Side-chain changes in a nanobody against a DUF4326 domain-containing protein

The surface that this nanobody covers on its target, a DUF4326 domain-containing protein from Hyphomicrobiales, is formed mainly by a helix, the loop that follows it and part of a second helix near the C-terminus. Alanines and leucines make up its middle, with charged residues around them. All structures and outcomes here are computed rather than measured, so every effect on binding is a prediction.

Target sequence: MTTPVRLQLSRRKGFDLRALSESINGREAMHVGRPGRWGNPFVVGKHGDASHCVDLYKALLAGLLRVGAGPDIEALGRTRRFVAENVHELRGKNLACWCRPGAPCHADVLLQVANRPLRDEVR

Starting nanobody: EVQLVESGGGLVQPGRSLTLSCAASGFAVSRNIMGWYRQAPGKQRELVAAISGSFIDYADSVKGRFTISRDNAKNSIYLQMNSLRPEDTALYYCAAVDHDRGVEIYWGQGTQVTVSS

Predicted starting complex, target first:
């Protein structure tokens, strides 16, 4: 039985995400990179290196970071709410973003959150 | 097993300072998002400060008075609280999101800070 994996998007002519996802493990694919509502709101360079931006994303989804006053903080609150309300749609799907294989990527966080064992399944 | 143990709370007069400590075991503070929360009687638990790498965030009510820091060698975080006010009275919790364990928050037991004349 295969597990959902992260896939890398490409701008090369002929790139077909559906075909790539099918060839890897037969699963549907979802685009979770920028632009789009699934993107990591923390920007490499502005908020730290890639690993740090992924750690900030985890903290955001866990509710450890403050959300509230200010435009950037309000956008973070919208991201947390969107993910909380919609992450079930990612369950069982491969997740695609622009990051190179092996690089820190918020898609790995989404894979974990979307495919978390249900309480009945863990026991 | 992840454990977070707070210490350093107590009774102090307004205007004085306290330092809270949180010792972690079962993971490395250097790899994780860590923070301090507080809960006053009858209120919701609120974020005080958070730290990860070079990122630091503070609640508006404590900016300029409180400083969060990390000591990787002691696997601990600290909260230096200066110019304490009665409204800082609360139970202070250490909190963490483990880099390797998804998005769940781990909580300490809390340490009481009481600011009163």

Numbering runs sequentially along each chain and follows no antibody scheme. At the start, binder I33 and V97 both rest against target L64, and binder Y37 hydrogen-bonds to the backbone of target G63 and L64. CDR3 lies along the helix, while binder D57 and D60 form salt bridges with target R66. Each round is compared with the working design, the best variant up to that point.

In round 1, F to Y at position 55, in CDR2, is predicted to be neutral. Either ring lies against target L56 and L65, and the added hydroxyl finds no evident partner. The working design keeps phenylalanine.

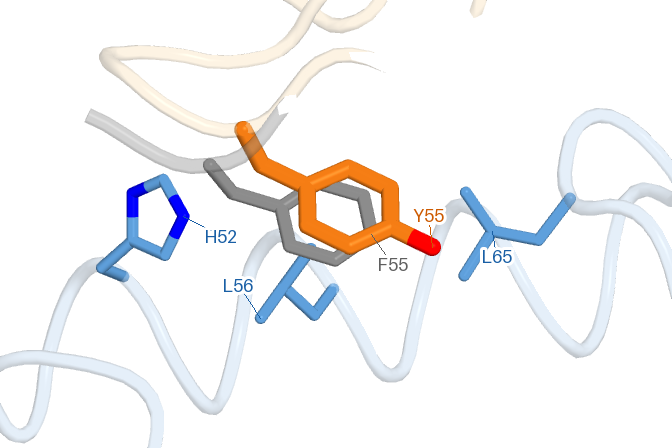
F to Y at position 55, with the old side chain in gray, the new one in orange and target H52, L56 and L65 in blue. Each close-up shows one of several predicted models, with close polar atoms joined by dashes; the discussion ignores those that don't recur across predictions.

Round 2 changes D to Q at position 57, also in CDR2, for a predicted gain. The salt bridge to target R66 gives way to a hydrogen bond with its backbone and contact with target L65 and R66. Nearby, binder S52 gains a hydrogen bond to target H52, and binder F55 reaches target F42. The longer, neutral side chain probably suits this partly nonpolar loop, and it is carried forward.

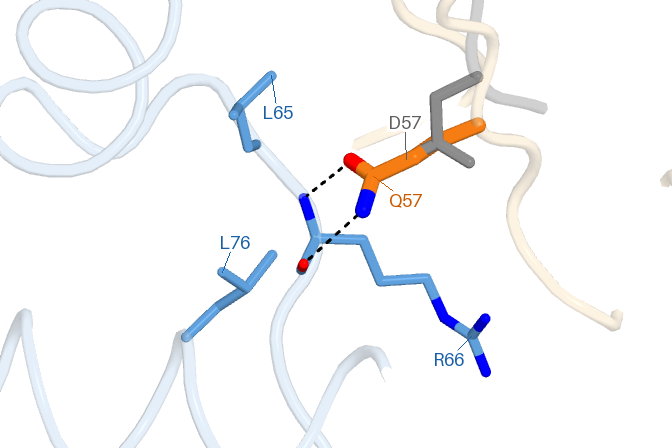
D to Q at position 57, beside target L65, R66 and L76.

In round 3, H to W at position 99, in CDR3, is predicted to be harmful. Histidine lies against target D55 and hydrogen-bonds to it. The tryptophan variant cannot be placed reliably, so loss of that bond is only a possible cause. Histidine stays.

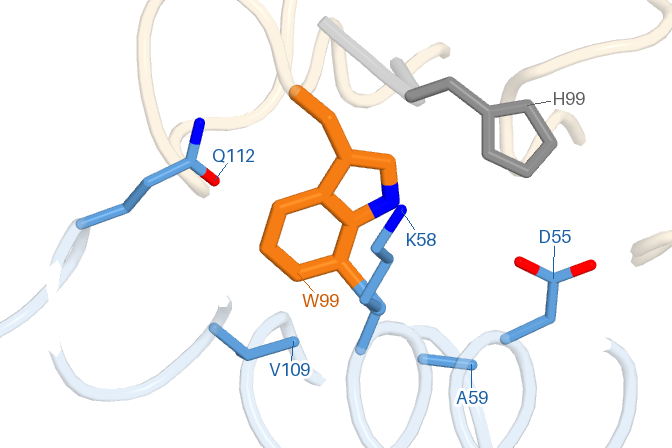
H to W at position 99, near target D55, K58 and A59.

Round 4, V to Y at position 97 in CDR3, gives a large predicted loss. Valine sits among target K58, A59 and L64. A phenol ring may be too bulky there, although the variant's structure is too uncertain to show it. Valine is retained.

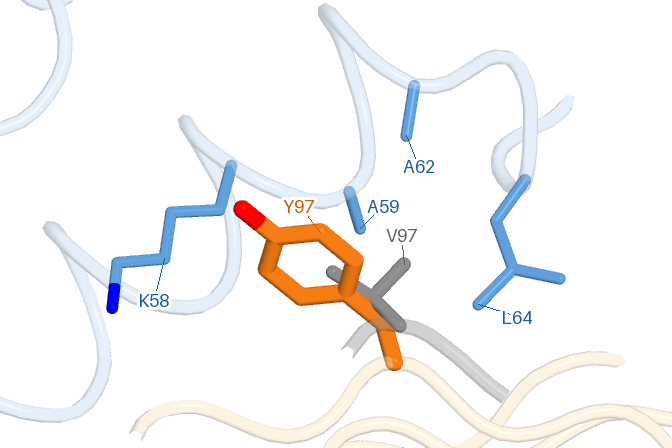
V to Y at position 97, with target K58, A59, A62 and L64.

Changing I to Y at position 105 in round 5 brings a predicted loss. This CDR3 isoleucine makes a nonpolar contact with target A62. No dependable arrangement emerges for tyrosine, which leaves the cause open, and the change is dropped.

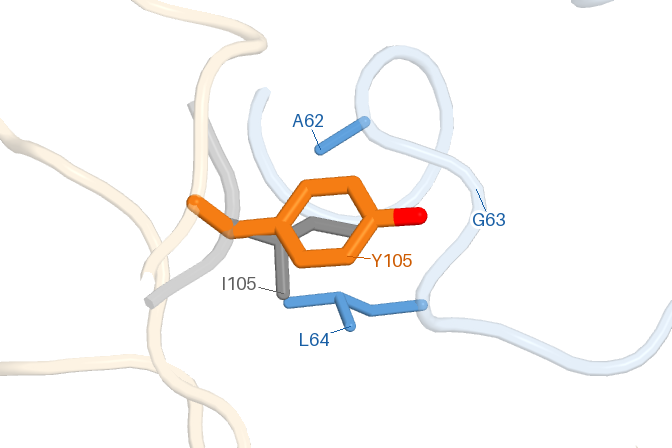
I to Y at position 105, beside target A62, G63 and L64.

Round 6 tries H to Y at position 99, which is predicted to be harmful. The new contacts are again uncertain. Taken with tryptophan, the result suggests that a larger aromatic ring is no substitute for histidine's bond to target D55, and histidine remains.

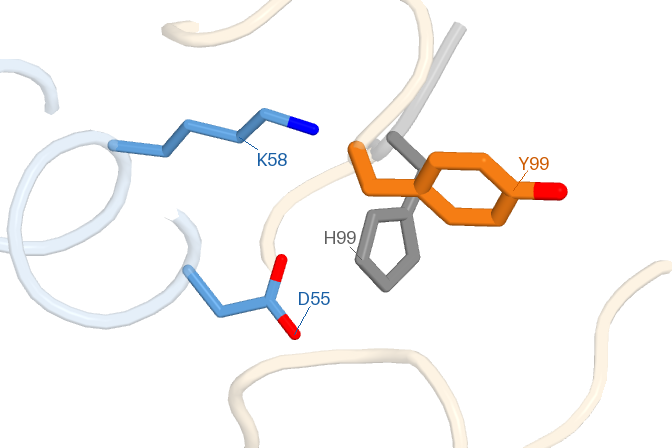
H to Y at position 99, with target D55 and K58.

In round 7, G to P at position 102, in CDR3, is predicted to be helpful. Glycine only grazes target K58 and Q112, and proline only Q112. Its neighbours, however, gain backbone hydrogen bonds: binder D98 to target K58, and binder V103 to target Q112 and R116. Proline restricts the backbone and may hold the loop in a shape suited to these bonds. It joins the working design.

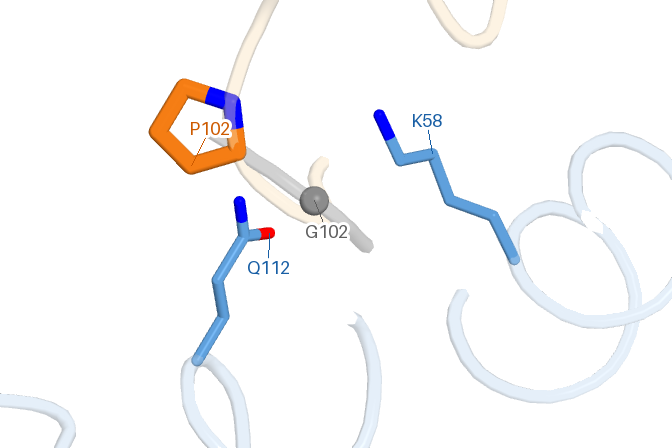
G to P at position 102, near target K58 and Q112.

Round 8 returns to F to Y at position 55, with no appreciable predicted effect. The ring keeps target F42 and L56 and trades L65 for H47, apparently an even exchange. Phenylalanine stays.

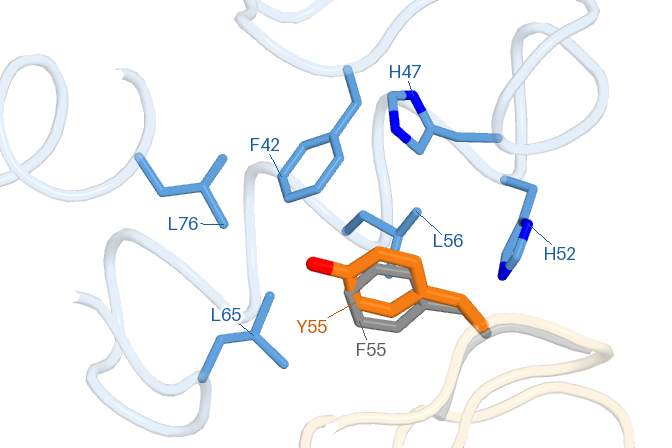
F to Y at position 55, among target F42, H47, L56 and L65.

Round 9 makes H to Y at position 99 in the proline-containing loop, and the predicted loss is large. Tyrosine lies against target D55 and K58 and keeps the backbone bond to K58, but the hydrogen bond to D55 is gone. Binder D98 and R101 also lose their backbone bonds to target K58. Histidine, which is retained, thus appears to support the fit of the surrounding loop.

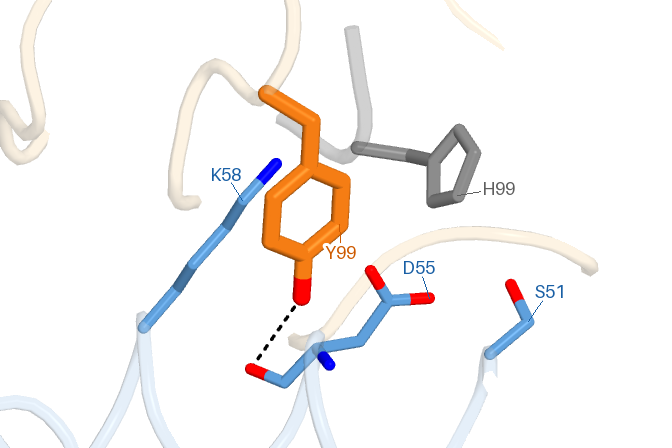
H to Y at position 99, beside target S51, D55 and K58.

In round 10, V to Y at position 103, in CDR3, is predicted to be harmless but no better. Valine touches target K58, A62 and V113, with backbone bonds to Q112 and R116. Tyrosine instead lies along target Q112, R116 and P117. Binder P102 gains contact with target K58 and V109, while binder H99 loses its bond to target D55. The new contacts may offset those lost, and valine stays.

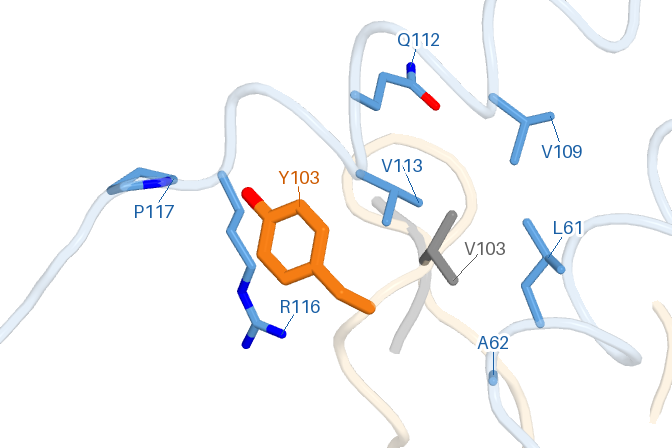
V to Y at position 103, with target A62, Q112, V113, R116 and P117.

Round 11 changes V to T at position 103, at a large predicted loss. Threonine is close to valine in shape but has a hydroxyl in place of a methyl, and it holds no stable contact with the target. Binder S52 also loses its hydrogen bonding to target H52. A polar group probably suits the patch around target A62 and V113 poorly, and the change is dropped.

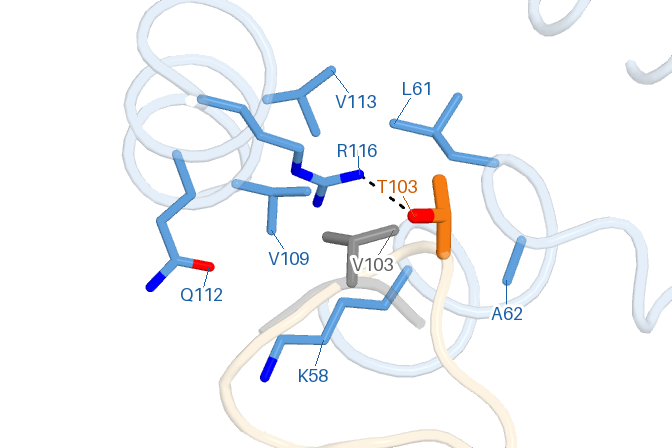
V to T at position 103, near target K58, L61, A62 and V113.

In round 12, V to L at position 103 is predicted to be harmful. Leucine meets target V113 and R116 but lacks valine's backbone bonds and its contact with target K58 and A62. Farther off, binder I33 parts from target L64 and binder F55 from target F42. The different shape may shift how the nanobody sits, and valine remains.

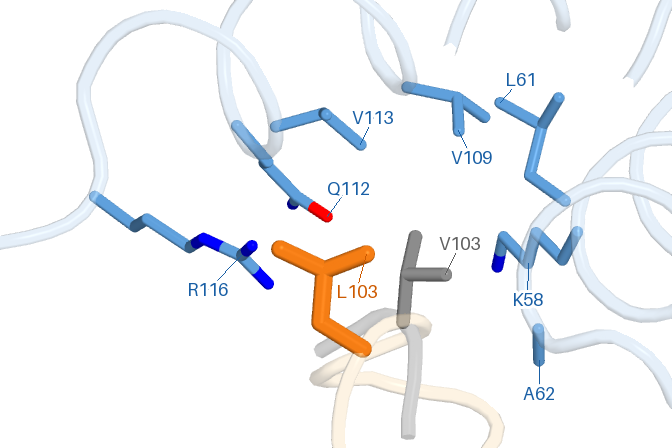
V to L at position 103, with target K58, A62, V113 and R116.

Round 13, R to G at position 101 in CDR3, yields a predicted gain. Both residues bond to target K58 through the backbone, so the contacts do not explain the result. Removing a positive charge near that lysine may help, as may glycine's freedom to turn. Glycine is carried forward.

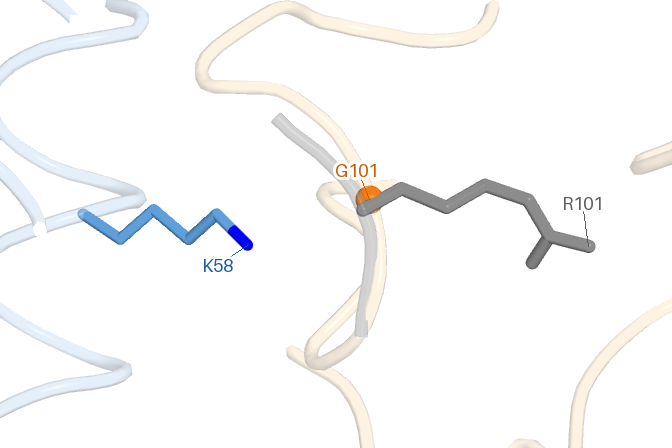
R to G at position 101, beside target K58.

On this new background, round 14 repeats F to Y at position 55 and is predicted to be neutral. Contact with target H47 again replaces that with L65, and the working design is unchanged.

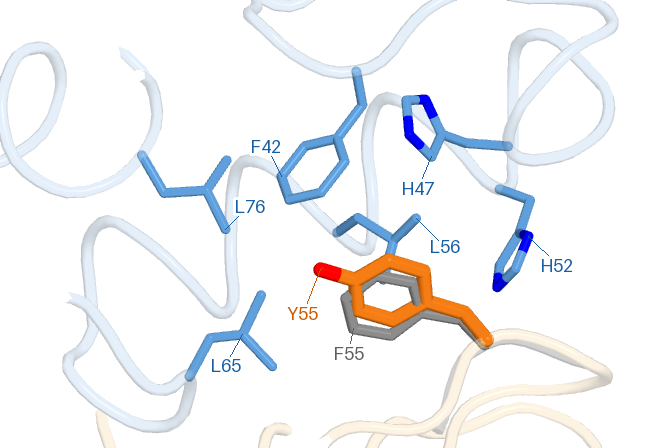
F to Y at position 55, near target F42, H47, L56 and L65.

In round 15, I to W at position 33, in CDR1, is predicted to be very harmful. Isoleucine spans target D55, L56, A59 and L64, whereas tryptophan gives up D55 and L56 and reaches L65. Binder Y37 loses its bond to the backbone of target G63, and binder F55 loses target F42 and L65. The bulky indole probably displaces these neighbours, and isoleucine is kept.

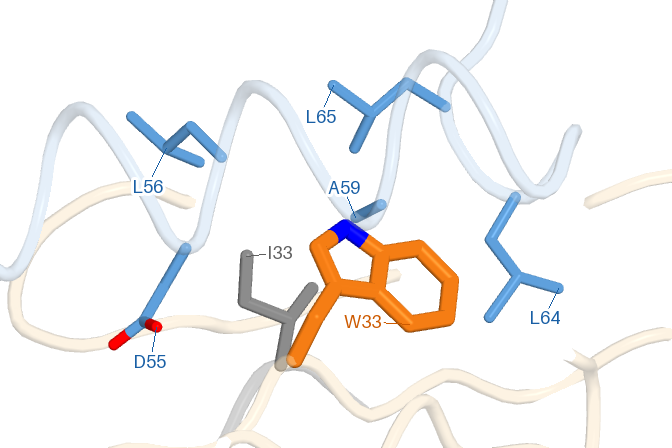
I to W at position 33, among target D55, L56, A59, L64 and L65.

Round 16 changes D to L at position 98, in CDR3, and is predicted to be helpful. The only contact, a backbone bond to target K58, is the same before and after and offers no explanation. An effect on the loop's own conformation is possible. Leucine enters the working design.

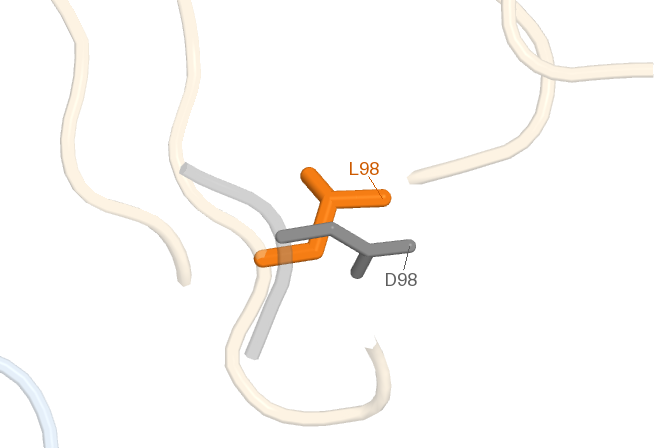
D to L at position 98, with no target residue close enough to be drawn.

Round 17 applies F to Y at position 55 to that design, with neither a predicted gain nor a loss. Both rings touch target F42 and L56, which may matter more than whether they also reach L65 or H47. Phenylalanine is retained.

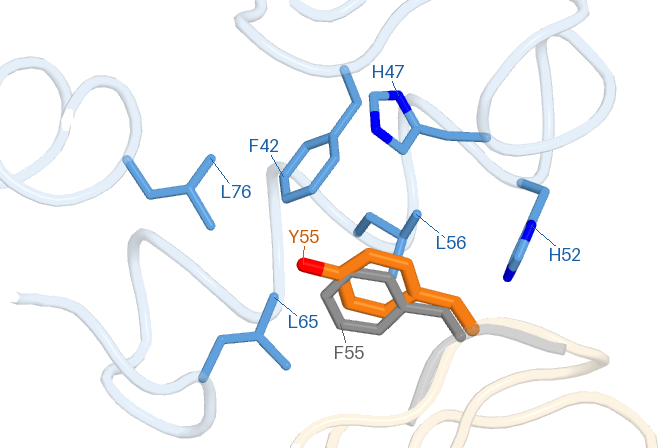
F to Y at position 55, with target F42, H47, L56 and L65.

In round 18, V to L at position 103 gives a predicted loss. This time leucine preserves contact with target K58, L61, A62 and V113, but it no longer rests on Q112 or makes the backbone bond to R116. Nonpolar character alone seems insufficient here, and valine stays.

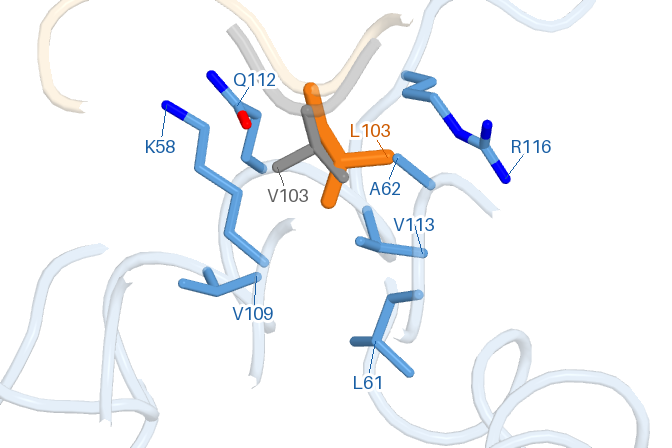
V to L at position 103, among target K58, L61, A62, Q112, V113 and R116.

Round 19, M to E at position 34 in CDR1, is predicted to make little difference. Each residue only brushes target L64, which may be why the added charge is tolerated. The change is not adopted.

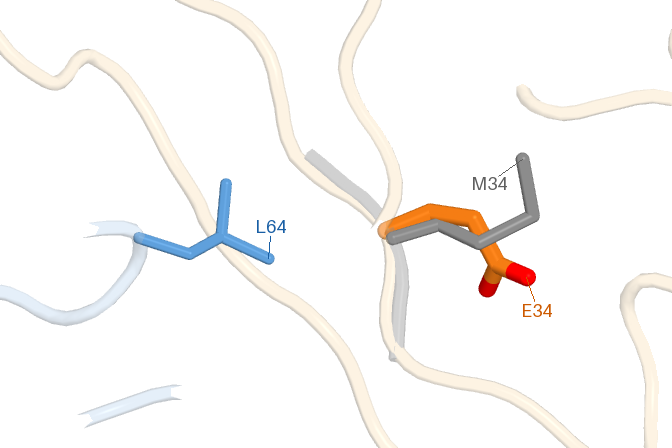
M to E at position 34, near target L64.

The best design overall combines D to Q at position 57, D to L at position 98, R to G at position 101 and G to P at position 102, for a large predicted gain over the start and a confidently modelled interface.

Final nanobody: EVQLVESGGGLVQPGRSLTLSCAASGFAVSRNIMGWYRQAPGKQRELVAAISGSFIQYADSVKGRFTISRDNAKNSIYLQMNSLRPEDTALYYCAAVLHDGPVEIYWGQGTQVTVSS

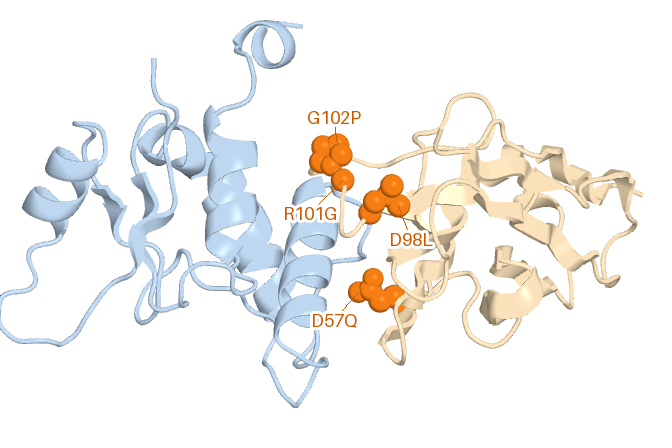
The final complex, with the target in pale blue, the binder in pale orange and the side chains that differ from the start as orange spheres.

Against this target, the predictions favor aliphatic side chains at binder positions 33, 97 and 105, covering target A59, A62 and L64, and disfavor the large aromatics tried there. Binder position 55 accepts phenylalanine or tyrosine against target F42 and L56. Position 103 favors valine against target A62 and V113; tyrosine does about as well through other contacts, while leucine and especially threonine are best avoided.

Around this nonpolar core, the predictions favor histidine over larger rings at binder position 99, facing target D55, and glutamine over aspartate at position 57, facing target R66. Binder Y37, S52 and D60 supply further polar contacts, though no alternatives are tested. Within CDR3, the predictions prefer L98, G101 and P102, whose side chains make little contact but may help present the loop's backbone to target K58, Q112 and R116.